Client: The target is an archaeal Tfx family DNA-binding protein.

Target sequence: MIFEHEEGAEKMDDSERSDTEAEGSSYSFLTKRQLAVLQMRHQGLSQQDVADRLGTTRSNISILEKRAHKNIARAQRTVQQWMMIRAPISLFVKEGTDVFDIPRMIFAAADEMGIKLHVTSMDILVQLRRNEPRLFHKRVLGRDVRIYMKENGETMVEVAE

Starting minibinder sequence: MAKKLNGLTLKEIIDVLFKEFLKLIDRYIELKKNGDPKATKEFKEIEKQAEVIQKVAKELKKQ

Predicted structure:
Amino acid sequence: MIFEHEEGAEKMDDSERSDTEAEGSSYSFLTKRQLAVLQMRHQGLSQQDVADRLGTTRSNISILEKRAHKNIARAQRTVQQWMMIRAPISLFVKEGTDVFDIPRMIFAAADEMGIKLHVTSMDILVQLRRNEPRLFHKRVLGRDVRIYMKENGETMVEVAE
Amino acid sequence: MAKKLNGLTLKEIIDVLFKEFLKLIDRYIELKKNGDPKATKEFKEIEKQAEVIQKVAKELKKQ
Repeated sequence: MIFEHEEGAEKMDDSERSDTEAEGSSYSFLTKRQLAVLQMRHQGLSQQDVADRLGTTRSNISILEKRAHKNIARAQRTVQQWMMIRAPISLFVKEGTDVFDIPRMIFAAADEMGIKLHVTSMDILVQLRRNEPRLFHKRVLGRDVRIYMKENGETMVEVAE
Repeated sequence: MAKKLNGLTLKEIIDVLFKEFLKLIDRYIELKKNGDPKATKEFKEIEKQAEVIQKVAKELKKQ
């Protein structure tokens, strides 16, 4: 969940048509139609059911749904990039690295930046386990990753391609 | 190269240690999710056990 509806009312004049456009999809990467598709699908309606309700084809709903998920992915990536820019601790961890070594590598990266972490090794592992469980699939990493951490111990993991 | 202890290779022992390590992490996550205020001792015990496992795995990898 990248963002909620935000009020961006340009101006609050006396005859304002409140709320539909200013609170909704005009501040979102999802169009109104894409949002409606996602909501109905989440409620358990099939693509055909959604098509019937919207007066279109199942094929068009499939396209709209794919576009909606693409927009969600773009928004998630944008927020991730901004957070990575602000993260003071980052390290590249190559394929084949032993998972047992990752906390020590993070503390070493923090030390290199002159940052004291107020979290334990276990706190780091918990965050990594929650945020990217694929890191723990095997004892050694199966792919290159980049780990970003804030001073408070909040972590993000990006799988390198 | 195929050093064994109790019928297991060093690699197999380290892999067993990794599996126990994951169980400790998952148990820690579960305790935090439940928010039990009496879990402070158990958090400390889990942290100690995890540290021991990491140390043992490190020593075995030196072999």

Consultant: All structures and binding outcomes here are computed predictions, not assay measurements.

Client: Binder Phe18, in the first helix, lies against target Val99, Phe100, Phe136, Lys138 and Arg139. What is the expected outcome of Phe18Tyr?

Consultant: Binding is likely improved, and this mutant becomes the running best. Tyrosine keeps most of the packing but now meets target Phe136 through a backbone hydrogen bond. The added hydroxyl probably anchors a ring that already fits.

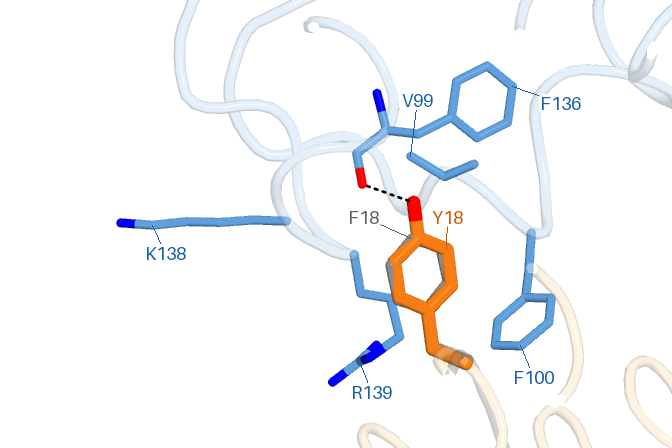
Phe18Tyr, with the old side chain gray, the new one orange, and target Val99, Phe100, Phe136, Lys138 and Arg139 blue. Only one of the repeated predictions is pictured each time, with dashes for its possible hydrogen bonds; some don't hold up in repeat predictions, and the text doesn't count them.

Client: Binder Ile25, on the same helix, touches target Met122, Leu125, Val126 and Arg129. How does Ile25Asp rank against the running best?

Consultant: The running best is predicted to bind far more strongly. The mutant finds no reliable docked position, presumably because burying a carboxylate against this largely hydrophobic patch costs too much.

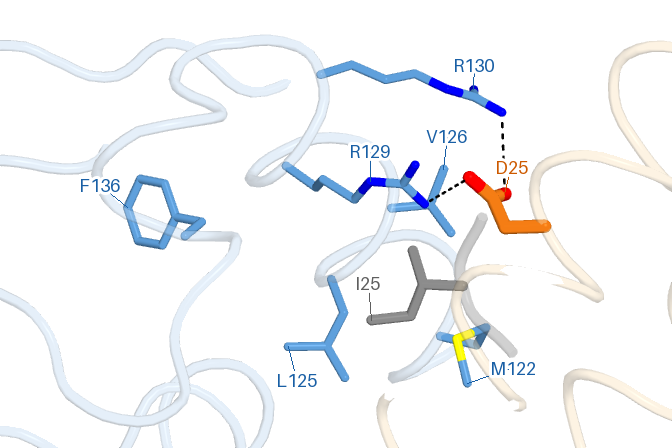
Ile25Asp near target Met122, Leu125, Val126 and Arg129.

Client: Binder Tyr28 rests on target Met122 and Val126. Does Tyr28Trp make the binder stick better?

Consultant: No, predicted binding is worse. Tryptophan touches the same residues, but other contacts go, including binder Lys32's salt bridge with target Asp123 and binder Ile25's packing on target Leu125. The larger ring may push its neighbours out of place.

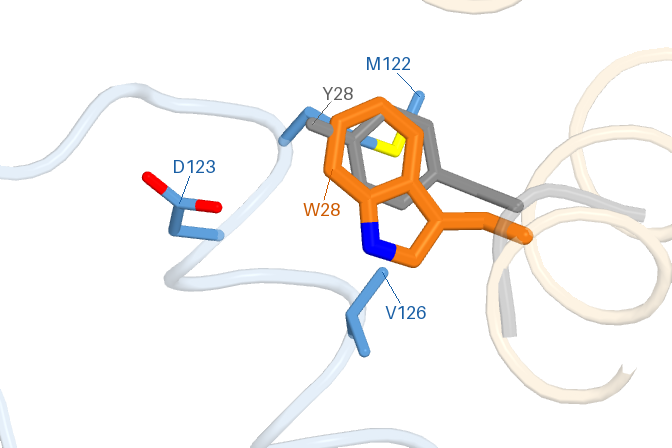
Tyr28Trp beside target Met122, Asp123 and Val126.

Client: Binder Asp26 forms a salt bridge with target Arg129. What does Asp26Gln do?

Consultant: It weakens predicted binding. Glutamine only grazes the arginine, and binder Ile25 loses contact with it too. New hydrogen bonds elsewhere apparently cannot replace the charge pair.

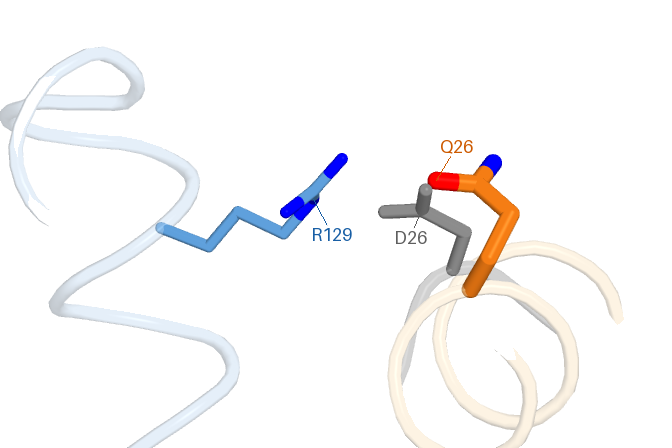
Asp26Gln beside target Arg129.

Client: Binder Ile29 contacts target Val126, Arg129 and Arg130. Does Ile29Val strengthen binding?

Consultant: No, computed binding gets weaker. Valine keeps only target Val126. One carbon smaller, it seems unable to reach the arginines, whose long stems offer a surface to pack against.

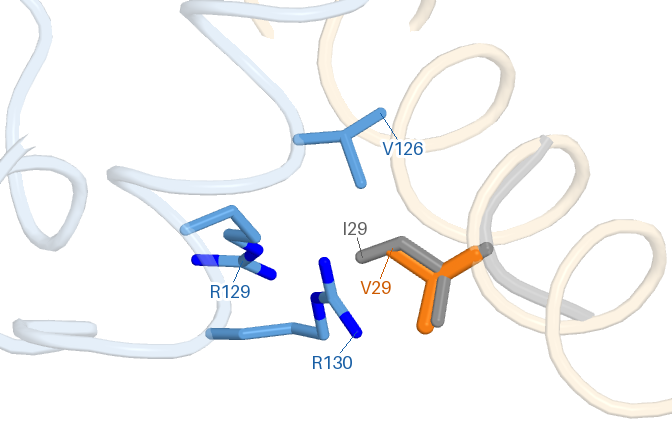
Ile29Val with target Val126, Arg129 and Arg130.

Client: In the second helix, binder Lys61 pairs with target Asp98 and Asp101. Does Lys61Glu improve affinity?

Consultant: No, predicted affinity drops. Glutamate puts a negative charge near target Asp98. It does pair with target Arg139, but binder Asp15 loses its own bridge to that residue. Giving up a positive charge beside the aspartates probably accounts for much of the cost.

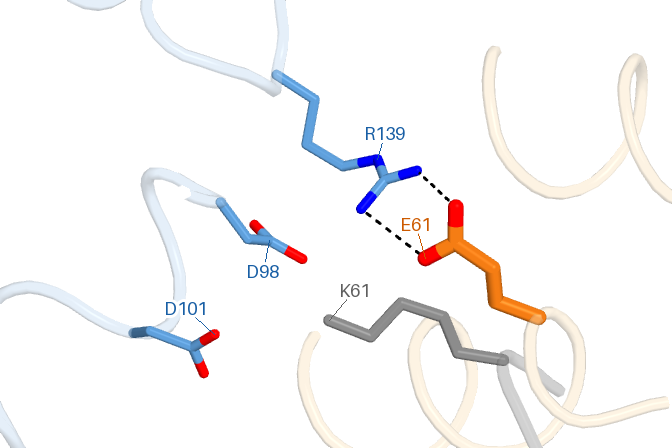
Lys61Glu with target Asp98, Asp101 and Arg139.

Client: Binder Tyr18 packs against target Val99, Phe100, Lys138 and Arg139, and hydrogen bonds to the Phe136 backbone. What do you expect from Tyr18Asp?

Consultant: Binding is likely much impaired, and no convincing complex emerges. Although positive target residues are nearby, a short acid probably leaves empty the space that the ring filled.

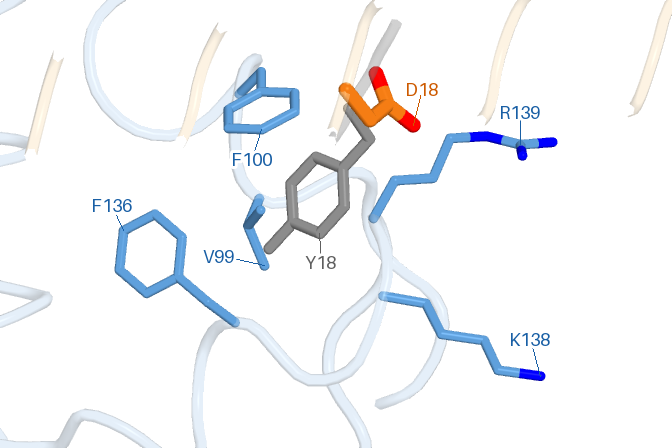
Tyr18Asp near target Val99, Phe100, Phe136, Lys138 and Arg139.

Client: Binder Leu22, a helical turn further along, leans on target Phe136. Which binds more strongly, Leu22Glu or the running best?

Consultant: The running best, by a wide predicted margin. The mutant's placement on the target is uncertain. Leucine sits between binder Tyr18 and Ile25 on the binding face, where a charge would plausibly interrupt a hydrophobic stripe.

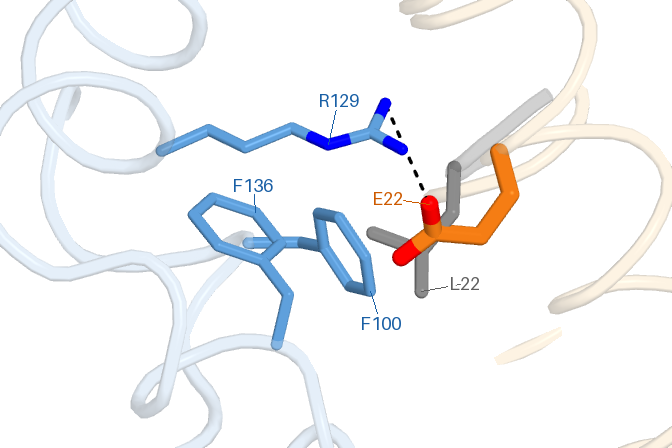
Leu22Glu with target Phe100, Arg129 and Phe136.

Client: Back at binder Ile25, which covers target Met122, Leu125, Val126 and Arg129, does Ile25Lys help the binder stick?

Consultant: No, it makes predicted binding much worse, with no dependable binding mode. Since aspartate fares as poorly, the trouble seems to be charge of either sign on this patch. Lysine could also be repelled by target Arg129.

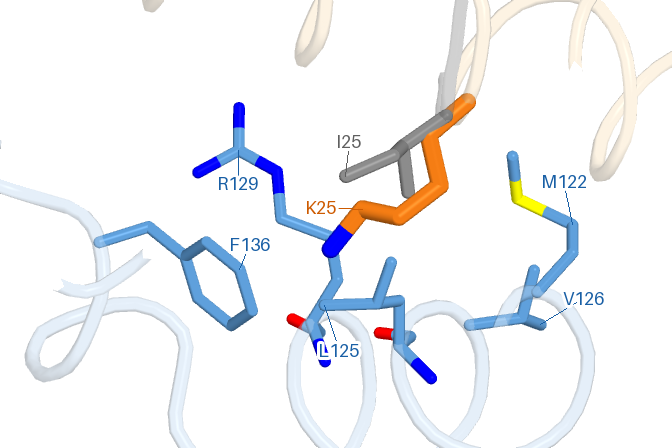
Ile25Lys laid onto the earlier design's pose, with target Met122, Leu125, Val126 and Arg129.

Client: What does Leu22Pro do, replacing the binder leucine that touches target Phe136?

Consultant: It sharply weakens predicted binding, and the mutant cannot be placed with confidence. Proline lacks the backbone hydrogen a helix needs, so it probably distorts the main binding helix as well as removing leucine's packing.

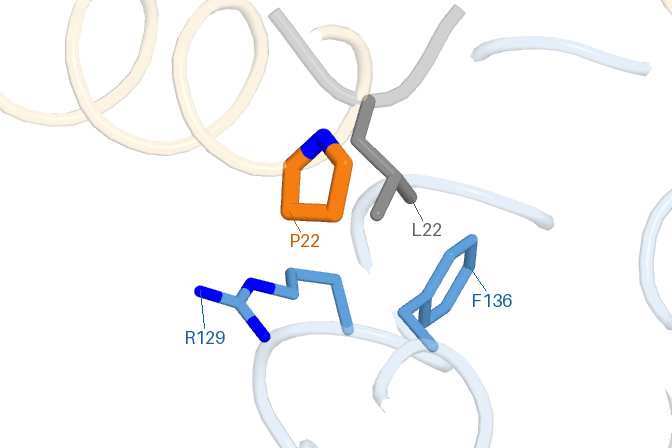
Leu22Pro near target Arg129 and Phe136.

Client: Binder Ala50, in the second helix, only brushes target Met122. Does Ala50Tyr strengthen binding?

Consultant: No, computed binding stays about the same, so the running best is unchanged. Tyrosine reaches target Phe100, Met122 and Leu125, but binder Tyr18, Leu22 and Ile25 lose their respective contacts with target Val99, Phe136 and Met122. Packing seems to be redistributed with no net benefit.

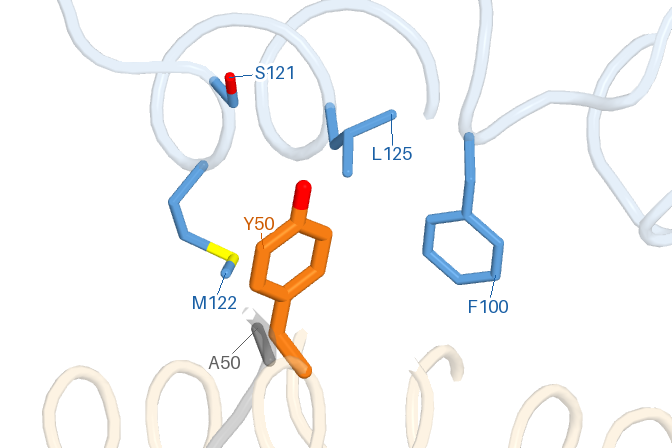
Ala50Tyr with target Phe100, Ser121, Met122 and Leu125.

Client: Would Tyr18Leu improve affinity, given that the binder's tyrosine lies among target Val99, Phe100, Lys138 and Arg139 and bonds to the Phe136 backbone?

Consultant: No, predicted affinity drops steeply, leaving no trustworthy pose. Hydrophobicity alone appears insufficient. Phenylalanine manages without the hydrogen bond, so what leucine lacks is probably the reach and flat face of an aromatic ring.

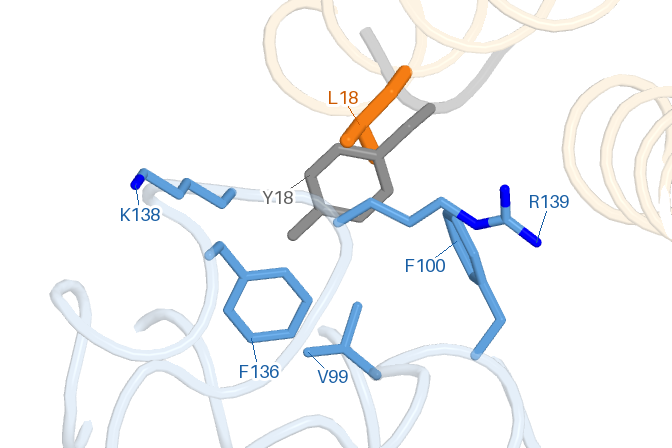
Tyr18Leu near target Val99, Phe100, Phe136, Lys138 and Arg139.

Client: What is the expected outcome of Lys61Gly, at the binder lysine that bridges to target Asp98 and Asp101?

Consultant: Binding is likely impaired. Glycine makes no lasting contact with the target and may loosen the helix end. Together with the glutamate mutant, this suggests that the lysine itself contributes in this pose.

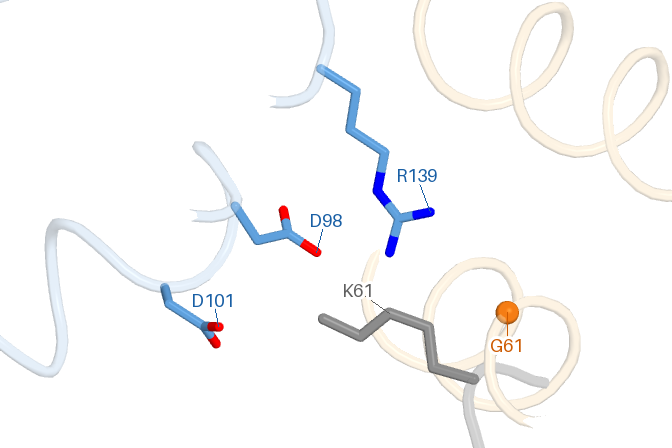
Lys61Gly with target Asp98, Asp101 and Arg139.

Client: Binder Ile29 sits against target Val126, Arg129 and Arg130. How does Ile29Leu rank against the running best?

Consultant: The mutant appears stronger in the predictions and becomes the running best, carrying Phe18Tyr with it. Leucine keeps target Val126 and Arg130, and the pose shifts. Binder Tyr18, Phe21 and Leu22 gain target His137, Met122 and Arg129, respectively, while other contacts go, including binder Asp15's bridge to target Arg139. Leucine has the reach valine lacks, and branching further from the backbone may let the helix seat better.

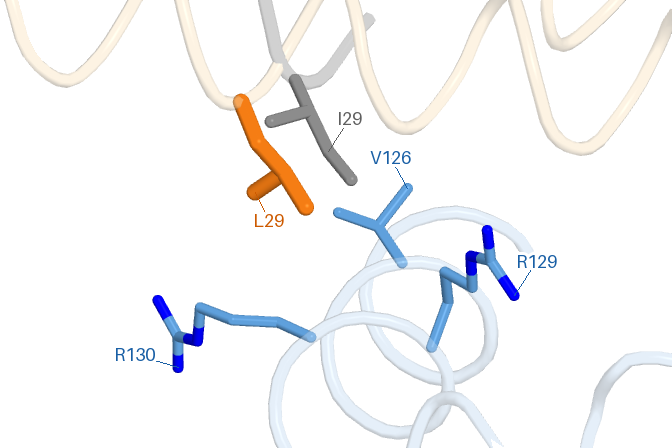
Ile29Leu with target Val126, Arg129 and Arg130.

Client: Binder Ile46, in the second helix, has only glancing contact with target Met122 and Val126. Does Ile46Pro make the binder stick better?

Consultant: No, predicted binding is far worse. Proline still skims target Met122, but binder Phe43 loses target Asp123, and binder Tyr18 and Leu22 move from target His137 to Phe136. With so little direct contact at stake, a distorted supporting helix is the likelier cause.

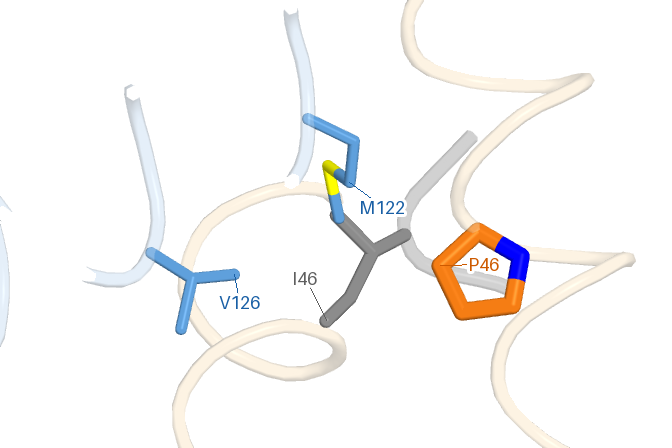
Ile46Pro near target Met122 and Val126.

Client: Binder Phe21 now packs against target Phe100 and Met122. What does Phe21Tyr do?

Consultant: It greatly weakens predicted binding. The ring keeps both partners, and binder Tyr18 merely trades target His137 for Val99, so the contacts hardly explain the drop. Perhaps the hydroxyl is buried without a hydrogen-bond partner, unlike the one at binder position 18.

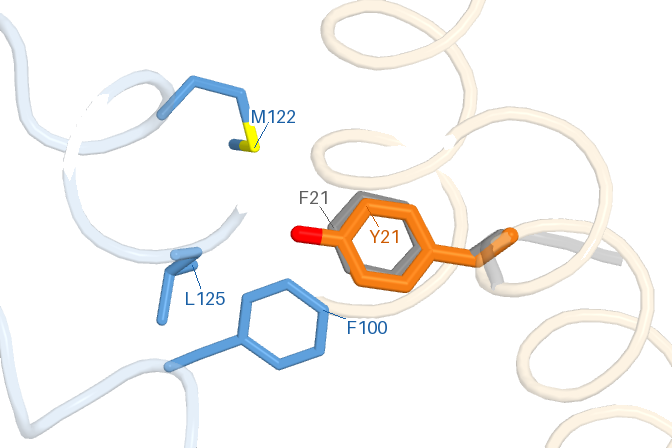
Phe21Tyr with target Phe100, Met122 and Leu125.

Client: In the current pose, binder Ile25 touches target Val126 and Arg129. Does Ile25Arg strengthen binding?

Consultant: No, modelled binding gets far weaker, and no well-defined complex forms. As with aspartate and lysine, a charged group probably cannot be accommodated where a compact hydrophobic side chain fits.

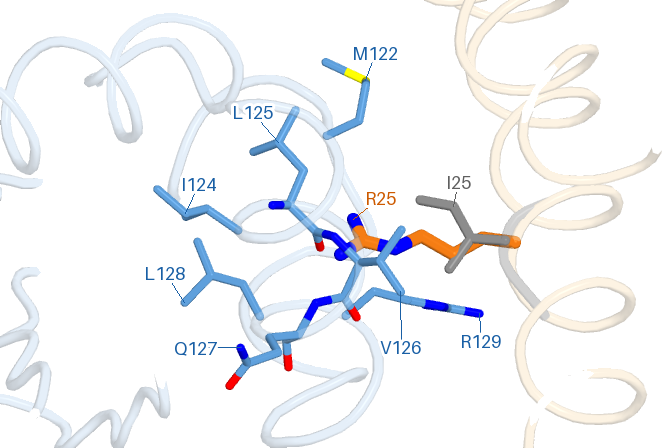
Ile25Arg laid onto the earlier design's pose, with target Met122, Leu125, Val126 and Arg129.

Client: Binder Asp26 still has its salt bridge to target Arg129. Does Asp26Ser improve affinity?

Consultant: No, predicted affinity falls a long way. Serine hydrogen bonds to the arginine, but the pose shifts, and binder Tyr18 and Leu22 lose target His137 as some earlier contacts return. Like the glutamine mutant, this suggests that a neutral polar group cannot stand in for the negative charge.

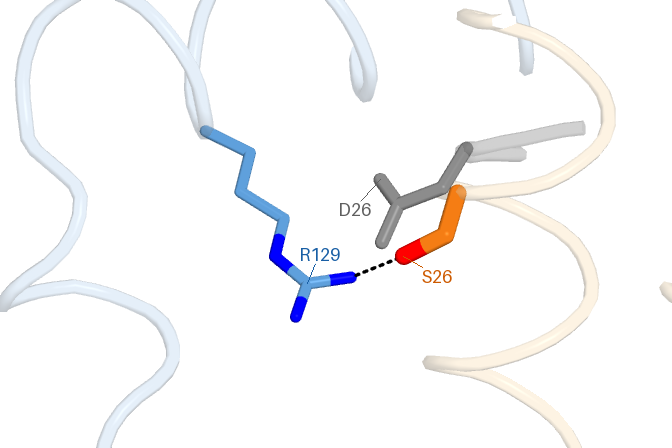
Asp26Ser beside target Arg129, with the old binder laid onto the new pose.

Client: Binder Tyr18 now lies against target Phe100, His137, Lys138 and Arg139, with hydrogen bonds to the backbone of Phe136 and Lys138. What is the expected outcome of Tyr18Arg?

Consultant: Binding is likely severely impaired. Arginine keeps target Phe100 and forms a salt bridge with target Asp98, but gives up the hydrogen bonds and the packing along the His137 to Arg139 loop. Binder Ile14 also loses target Arg139. A new charge pair seems a poor exchange for a well-seated ring.

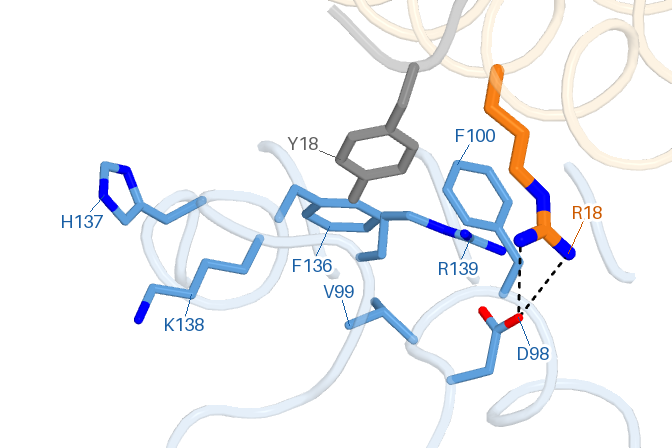
Tyr18Arg with target Asp98, Phe100, Phe136, His137, Lys138 and Arg139.

Client: Which design is best overall?

Consultant: The one carrying Phe18Tyr and Ile29Leu. It is predicted to bind far better than the starting design, with a confidently modelled interface.

Final sequence: MAKKLNGLTLKEIIDVLYKEFLKLIDRYLELKKNGDPKATKEFKEIEKQAEVIQKVAKELKKQ

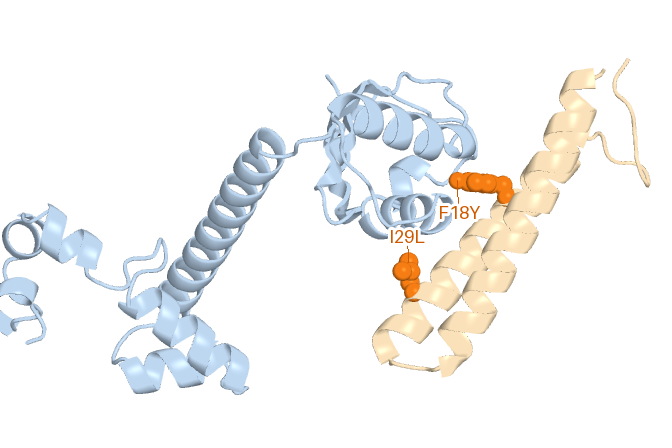
The whole final complex, with the target pale blue, the binder pale orange, and side chains that differ from the start as orange spheres.

Client: What does this target want from a binder?

Consultant: The predictions favor a helix with a hydrophobic stripe and a few well-placed polar groups. Binder position 18 needs an aromatic ring, preferably tyrosine, to lie against target Phe100 and the His137 to Arg139 loop and bond to the nearby backbone. Along the rest of the stripe, they favor binder Phe21 against target Phe100 and Met122, followed by Leu22, Ile25 and Leu29 covering target His137, Val126, Arg129 and Arg130 between them.

Among charges, they favor binder Asp26 opposite target Arg129. Binder Lys61 is also worth keeping, although its salt bridges are not part of the final interface. The second helix supports the first, with binder Phe43, Glu47 and Ala50 on target Met122 and binder Ile53 on target Phe100.

On the binder, the predictions argue against charges at 18, 22 or 25, leucine at 18, a hydroxyl on the ring at 21, a shorter side chain at 29, and proline within either helix. Extra bulk offers no expected gain where it is tried: tryptophan at 28 costs binding, and tyrosine at 50 only rearranges contacts.